Changing a nanobody, residue by residue, against a Nocardioides STAS domain protein

The target was a STAS domain-containing protein from Nocardioides, possibly just one domain of it: MALVPFVCTYDEGMRTLTLSGDLDEVGAGRLRQQLAAAMVDRSGSLVLDLSAVGSLPSSAVGVIAAARADMRAHFNSLDLVATPGTVASAVLPRYGMSVHAADTRAADHA

The starting binder was a nanobody of 124 residues: EVQLVESGGGLVQPGGSLRLSCAASGRTSNIVNVGWYRQAPGKGRELVAGINLERNVIGYADSVKGRFTISRDNAKNTLYLQMNSLRPEDTAVYYCAFLLGIYRGGRRGFRLYWGQGTLVTVSS

The two are predicted to dock like this:
């Protein structure tokens, strides 16, 4: 039962931050830094894709909530994406944060 | 592709007014946000005014509230910034930005387009 390393990758061309692995307290801090960097000029909305996240501690939820609130205060959004049945899709709505279903090849290209 | 062309910048005395225009051309379907940003020498780019089209809200930076008005002409696909009661600290290059929602490879994202900028100088 090895822990999956937390990885955070930013795709500037899609303005999408993709997370994978198991978040812990260190990972929550890294997520805060990555979101701050992507949001530095608050010039546009971002996607946060959590479909590959295996664990999501309350500290990470707090980081996401704060970033989402900051984006909305600057008239943008932090769009949260997760595949149904994942940790993020179960957890985030409990904190009042809507999650979009992760996209699939067939569902979005019709 | 989307192309944005700003105009209306120039030199103006404190207390004066300017109107900036941003004409958008190209593929402009699925615009989700539009706005004006500015960058003064040696400083980062900052939001001045924006329209979130998904929520139908308009917002302003605190430093320009009551003095600047953002508006949009949907028929002409043009974004405006009316700037009144100008102050020396409003001196900056002003940029318009259009944010489009996109899908690529079945994934949702955003794409941000910038104009080339128009210089506004407020000085006696």
């Amino acid at each position: 039962m090895a822990l999956v390393p937390f990885v955070c990758t930013y795709d500037e061309g899609m303005r999408t931050l993709t997370l994978s692995g198991d978040l812990d307290e260190v990972g929550a801090g890294r997520l805060r830094q990555q979101l701050a960097a992507a949001m530095v000029d608050r010039s546009g909305s971002l996607v946060l894709d959590l479909s590959a996240v295996g664990s999501l501690p309350s500290s990470a939820v707090g980081v996401i909530a704060a970033a989402r609130a900051d984006m909305r205060a600057h008239f943008n959004s932090l769009d949260l994406v997760a595949t149904p049945g994942t940790v993020a899709s179960a957890v985030l709505p409990r904190y009042g944060m809507s999650v979009h279903a992760a996209d699939t090849r067939a569902a979005d290209h019709a | 592709e989307v192309q944005l062309v700003e105009s209306g910048g120039g030199l103006v005395q404190p207390g004066g007014s300017l109107r900036l225009s941003c004409a958008a051309s190209g593929r402009t379907s699925n615009i989700v946000n539009v706005g004006w940003y500015r960058q003064a020498p040696g400083k980062g780019r900052e939001l001045v005014a924006g329209i979130n089209l998904e929520r139908n809200v308009i917002g302003y930076a605190d430093s320009v509230k009551g003095r600047f008005t953002i508006s949009r002409d949907n028929a002409k696909n043009t974004l405006y910034l009316q700037m009144n009661s100008l102050r020396p600290e409003d001196t900056a290059v002003y940029y318009c930005a259009f944010l489009l929602g996109i899908y690529r490879g079945g994934r949702r994202g955003f794409r941000l387009y910038w104009g080339q900028g128009t210089l506004v100088t407020v000085s006696s």

Residues are numbered sequentially along each chain, without an antibody numbering scheme. Nothing here was measured: every structure and every outcome is a prediction.

The site had two main parts. The nanobody's CDR3 lay across the target's M14 loop and strand residues including V47 and D79, while CDR1 and CDR2 met the target's F75 and N76 loop and the helical R72. Binder framework residues also touched the target's F75 and S43. Each variant made one change to the working design, the best so far, which at first was the starting nanobody.

R108T replaced a CDR3 arginine that formed a salt bridge with the target's D79. The variant came out far behind in the prediction, with no reliable binding pose. Threonine is short and neutral, so losing the charge partner for that aspartate was the likely cause.

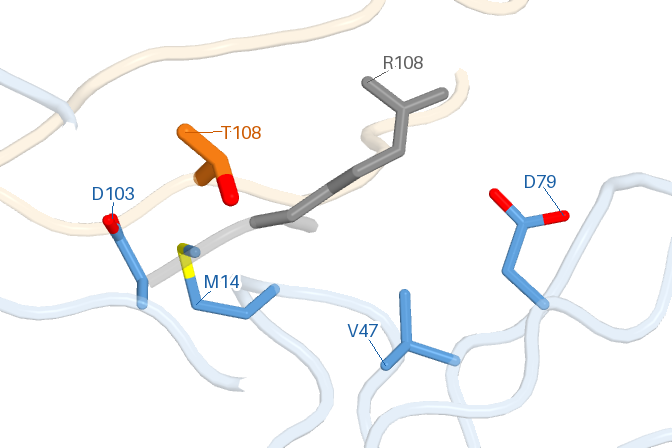
R108T overlaid on the earlier pose, with the old side chain in gray, the new one in orange, and the target's M14, V47, D79 and D103 in blue. Each close-up shows one of several predicted models, with close polar atoms joined by dashes; some don't hold up in repeat predictions, and the text doesn't count them.

R104I changed another CDR3 arginine, this one resting against the target's M14. It was expected to hurt badly, and the complex could not be placed with confidence. Isoleucine is hydrophobic like methionine, but it branches close to the backbone and may have lacked the reach or flexibility needed here.

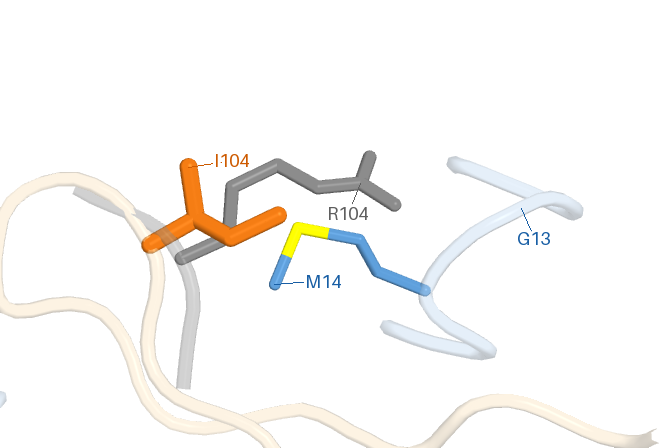
R104I beside the target's G13 and M14.

F110A trimmed a CDR3 phenylalanine that lay against the target's R15, S45, L46, V47 and D79 and made a backbone-to-backbone hydrogen bond with M14. The prediction put it far behind, without a dependable pose. Alanine's methyl group probably left most of that broad patch uncovered.

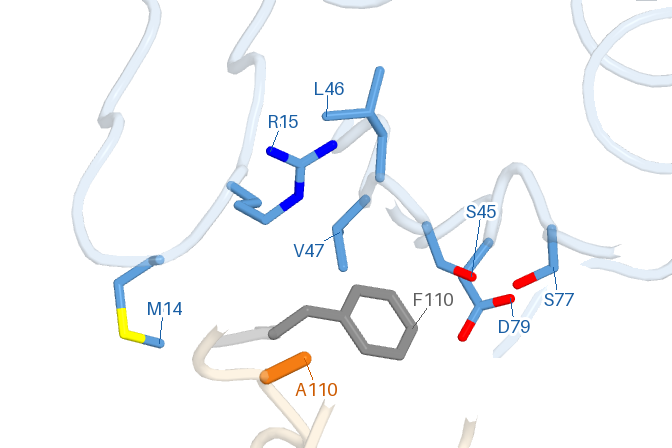
F110A overlaid on the earlier pose, with the target's M14, R15, S45, L46, V47, S77 and D79.

S29F put an aromatic ring in place of a CDR1 serine that had no consistent contact with the target. It fell far behind in the prediction and gave no trustworthy pose. The contacts do not explain this, though the ring may have disturbed the loop's shape.

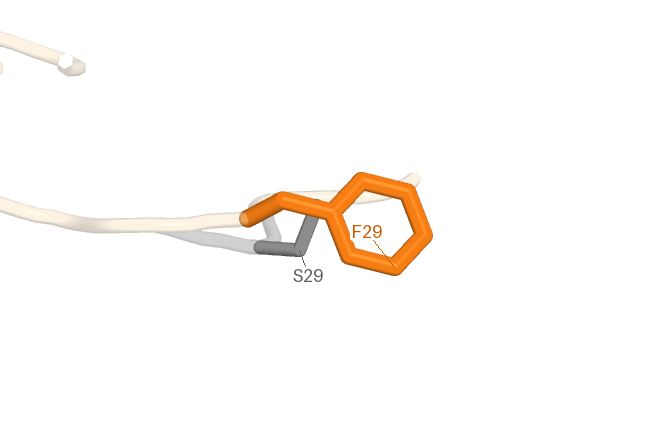
S29F overlaid on the earlier pose, with no target residue near enough to draw.

G59S added a side chain to a CDR2 glycine that only grazed the target's F75. A large setback was predicted, and the binding pose became uncertain. Glycine may have left room for the target's ring, or allowed a backbone shape less suited to serine.

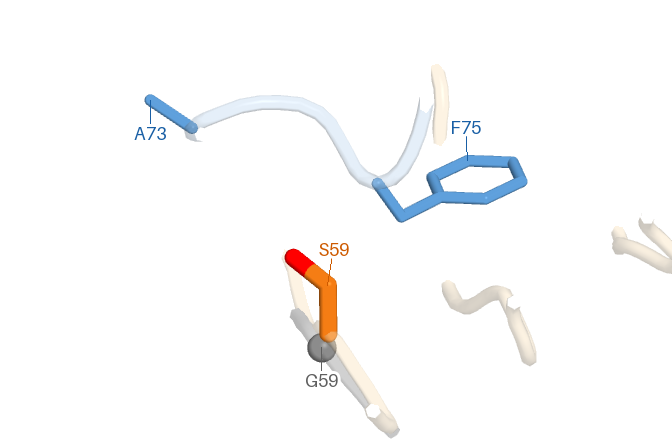
G59S near the target's A73 and F75.

L112H swapped a CDR3 leucine that leaned on the target's S43. This one came out behind in the prediction. Histidine kept the contact and added a hydrogen bond to the S43 backbone, while the binder's R108 gained a backbone hydrogen bond to the target's T16. The contacts offer no clear reason for the loss, a reminder that extra hydrogen bonds need not improve a design.

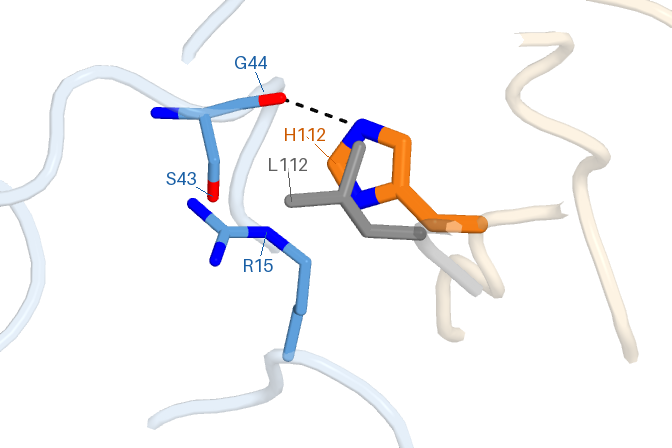
L112H with the target's R15, S43 and G44.

F110L returned to the phenylalanine spread over the target's strand residues. The change was expected to hurt. Leucine kept the backbone bond to M14 and most of the packing, but no longer reached D79. Elsewhere, the binder's N33 and N52 gained hydrogen bonds to the target's S45 and S77, and its E54 came near the like-charged D79. Taken with the alanine result, this suggests that the patch favored a large, flat side chain.

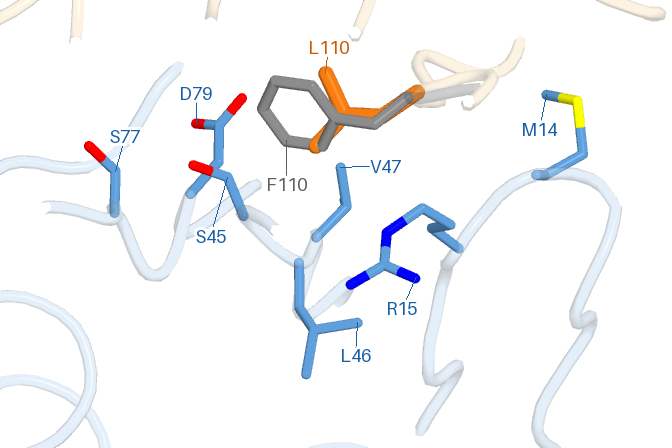
F110L among the target's M14, R15, S45, L46, V47, S77 and D79.

N52L replaced a CDR2 asparagine that both touched the target's F75 and hydrogen-bonded to its backbone. The prediction placed it behind the working design. Leucine only brushed F75, and the binder's R55 lost its hold on the target's R72, although its R111 gained a hydrogen bond to the target's G13 backbone. Without the amide, CDR2 probably sat less securely.

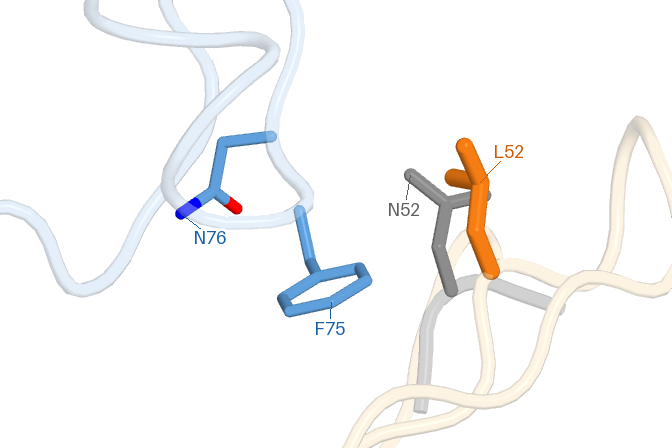
N52L beside the target's F75 and N76.

N52S tried a smaller polar residue at the same F75 contact. It came out far behind in the prediction, and no convincing pose emerged. Polarity alone was apparently insufficient: the position seemed to need asparagine's combination of length and hydrogen bonding.

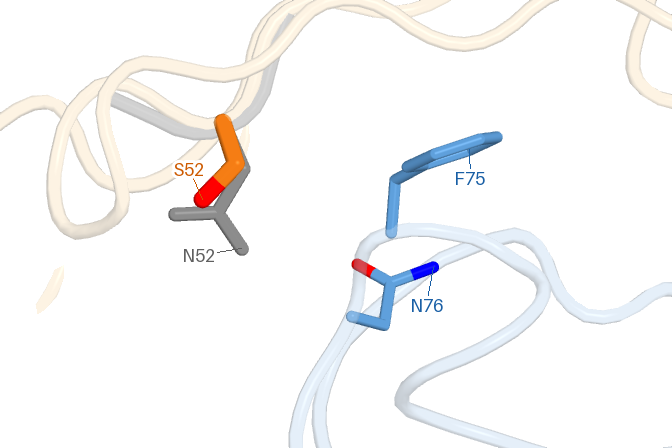
N52S overlaid on the earlier pose, with the target's F75 and N76.

R55L changed a CDR2 arginine that lay against the target's R72 and hydrogen-bonded to its backbone, putting two positive charges close together. The predicted result was about level, so the arginine stayed. Leucine made no lasting contact with the target. Relief from charge repulsion may have offset the lost interactions.

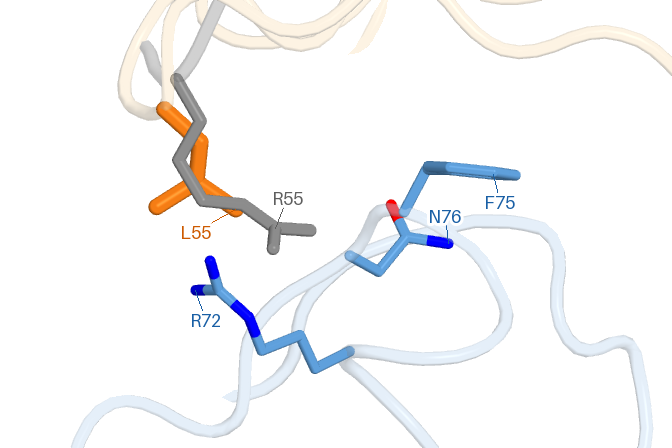
R55L near the target's R72, F75 and N76.

R55K kept the positive charge beside the target's R72 but changed the group carrying it. This was expected to hurt severely, and the pose was unreliable. Lysine may have retained the repulsion without arginine's compensating contacts, whereas leucine shed both, but that remains a guess. The starting nanobody was still the working design.

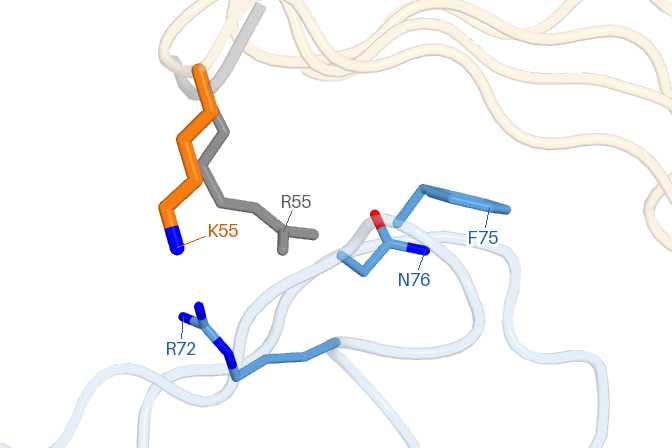
R55K overlaid on the earlier pose, with the target's R72, F75 and N76.

L99D put an acid in place of a CDR3 leucine that rested on the target's G44 and S45. It came out ahead in the prediction and became the working design. Aspartate still touched G44 and now hydrogen-bonded to both the backbone and side chain of S45. This small, polar stretch of loop probably suited a hydrogen-bond acceptor better than a greasy side chain.

Other contacts shifted too. The binder's N33 and E54 gained hydrogen bonds to the target's S45 and S77, respectively, with E54 also approaching the like-charged D79. The binder's Y37 lost its hydrogen bond to the target's S43, and its F110 lost contact with the target's R15.

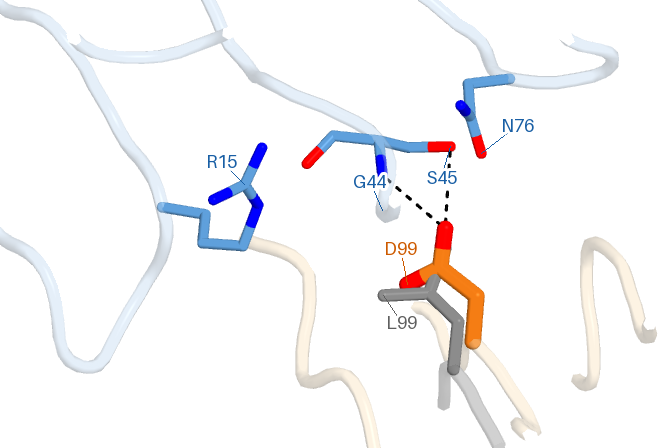
L99D with the target's R15, G44, S45 and N76.

N56G, made on the design carrying L99D, removed a CDR2 side chain with no regular target contact. The prediction hardly moved, and the change was not kept. Glycine made no steady contact either, which probably explains the tolerance. Among the shifts elsewhere, the binder's R104 gained a salt bridge to the target's D11 and its R107 lost a hydrogen bond to the target's T18.

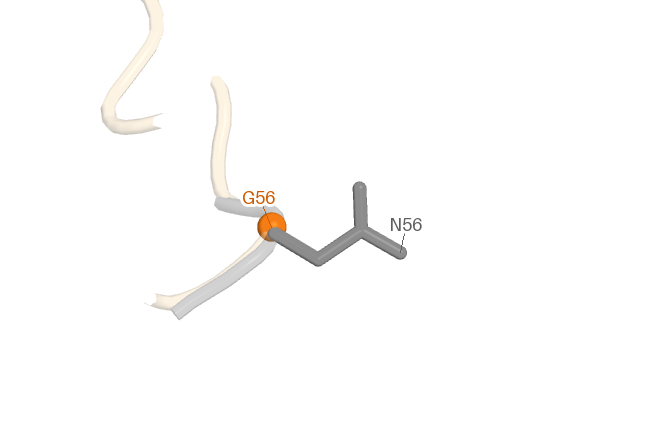
N56G, with no target residue near enough to draw.

G101R placed a long, positive side chain at a CDR3 glycine that had no persistent target contact. It was expected to help and joined L99D in the working design. The new arginine formed a salt bridge with the target's D79, while the binder's R108 added packing against D79 and the target's H100, plus a hydrogen bond to H100. The binder's E54 was no longer close to D79, and its Y103 lost contact with the target's D103. A second positive partner for D79, with less repulsion nearby, was the likely source of the gain.

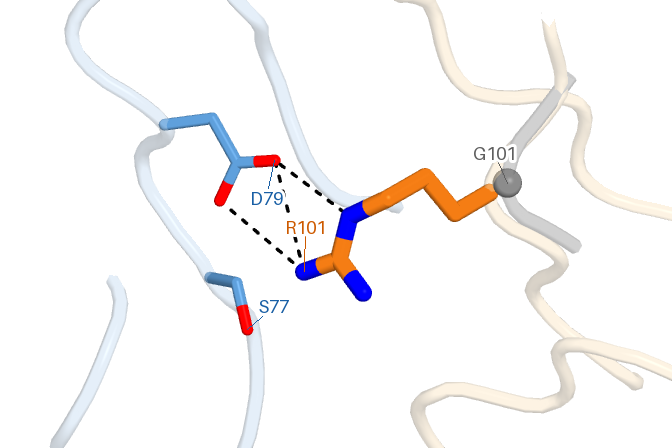
G101R beside the target's S77 and D79.

N33S shortened a CDR1 asparagine that hydrogen-bonded to the backbone of the target's F75. It drew roughly level in the prediction and was not adopted. Serine made the same bond, so either polar side chain seemed adequate.

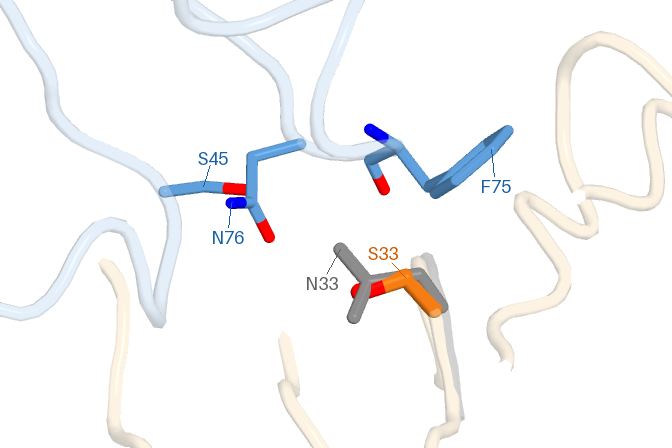
N33S with the target's S45, F75 and N76.

V57T introduced a hydroxyl at a CDR2 valine that sat against the target's F75. Little difference was predicted, and valine stayed. The similarly shaped threonine only skimmed F75, suggesting that this contact contributed little.

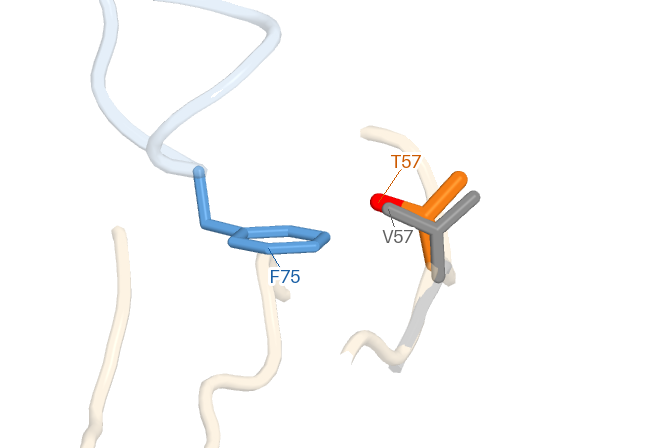
V57T beside the target's F75.

I58T changed the neighboring CDR2 isoleucine, which had only marginal contact with the target's F75. The predicted outcome was essentially unchanged, and it too was set aside. Threonine was just as peripheral, so there was probably little to gain or lose.

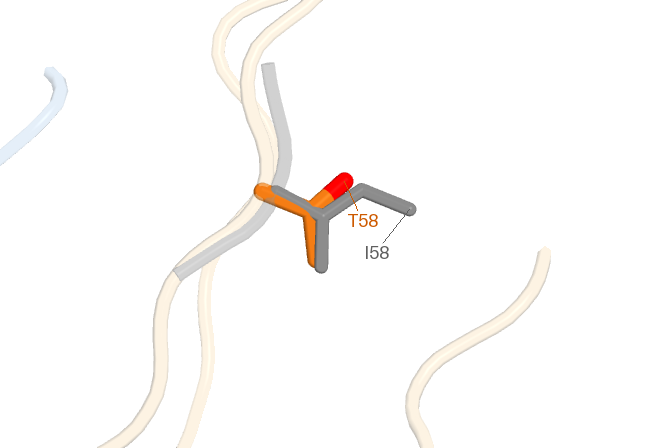
I58T, with no target residue near enough to draw.

R104M revisited the CDR3 arginine lying against the target's M14. It came out about even in the prediction, so arginine remained. Methionine preserved the contact, suggesting that a long, flexible chain mattered more than charge. That would fit the result for the branched isoleucine, although isoleucine was tried on the starting design.

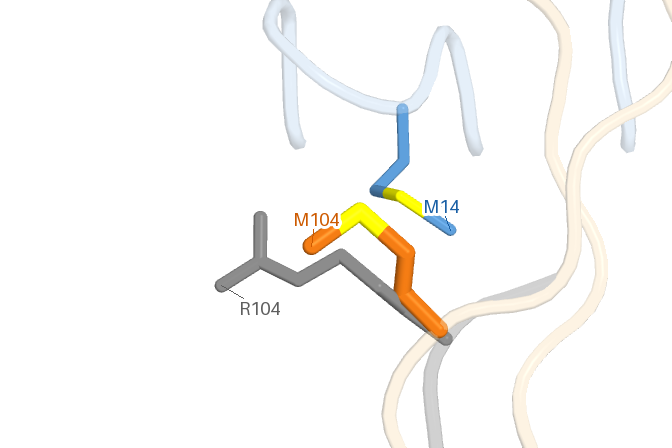
R104M against the target's M14.

The best design overall was L99D+G101R, which came out far ahead of the starting nanobody in the prediction and had a confidently modelled interface: EVQLVESGGGLVQPGGSLRLSCAASGRTSNIVNVGWYRQAPGKGRELVAGINLERNVIGYADSVKGRFTISRDNAKNTLYLQMNSLRPEDTAVYYCAFDLRIYRGGRRGFRLYWGQGTLVTVSS

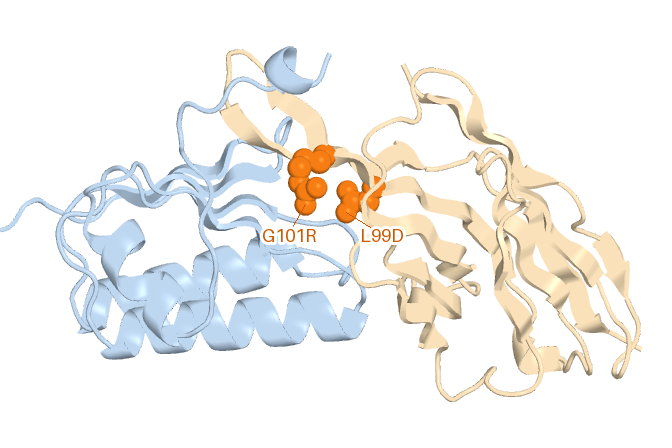
The whole final complex, with the target in pale blue, the binder in pale orange, and the side chains that differ from the start as orange spheres.

Against this target, the predictions favored an interface carried mainly by CDR3. They preferred arginines at binder positions 101 and 108 to pair with the target's D79, aspartate at 99 to hydrogen-bond with the target's S45, and a large aromatic at 110 to cover the patch around the target's V47. Binder position 104 did best with a long, flexible side chain against the target's M14, and 112 with leucine rather than histidine. Around the target's F75, they favored asparagine at binder position 52 and glycine at 59, while tolerating serine at 33, glycine at 56, and threonine at 57 or 58.

The predictions argued against shrinking the binder's F110 or R108, replacing its N52 with leucine or serine, and putting isoleucine at 104 or lysine at 55. They also disfavored phenylalanine at 29, even though that position made no steady contact with the target.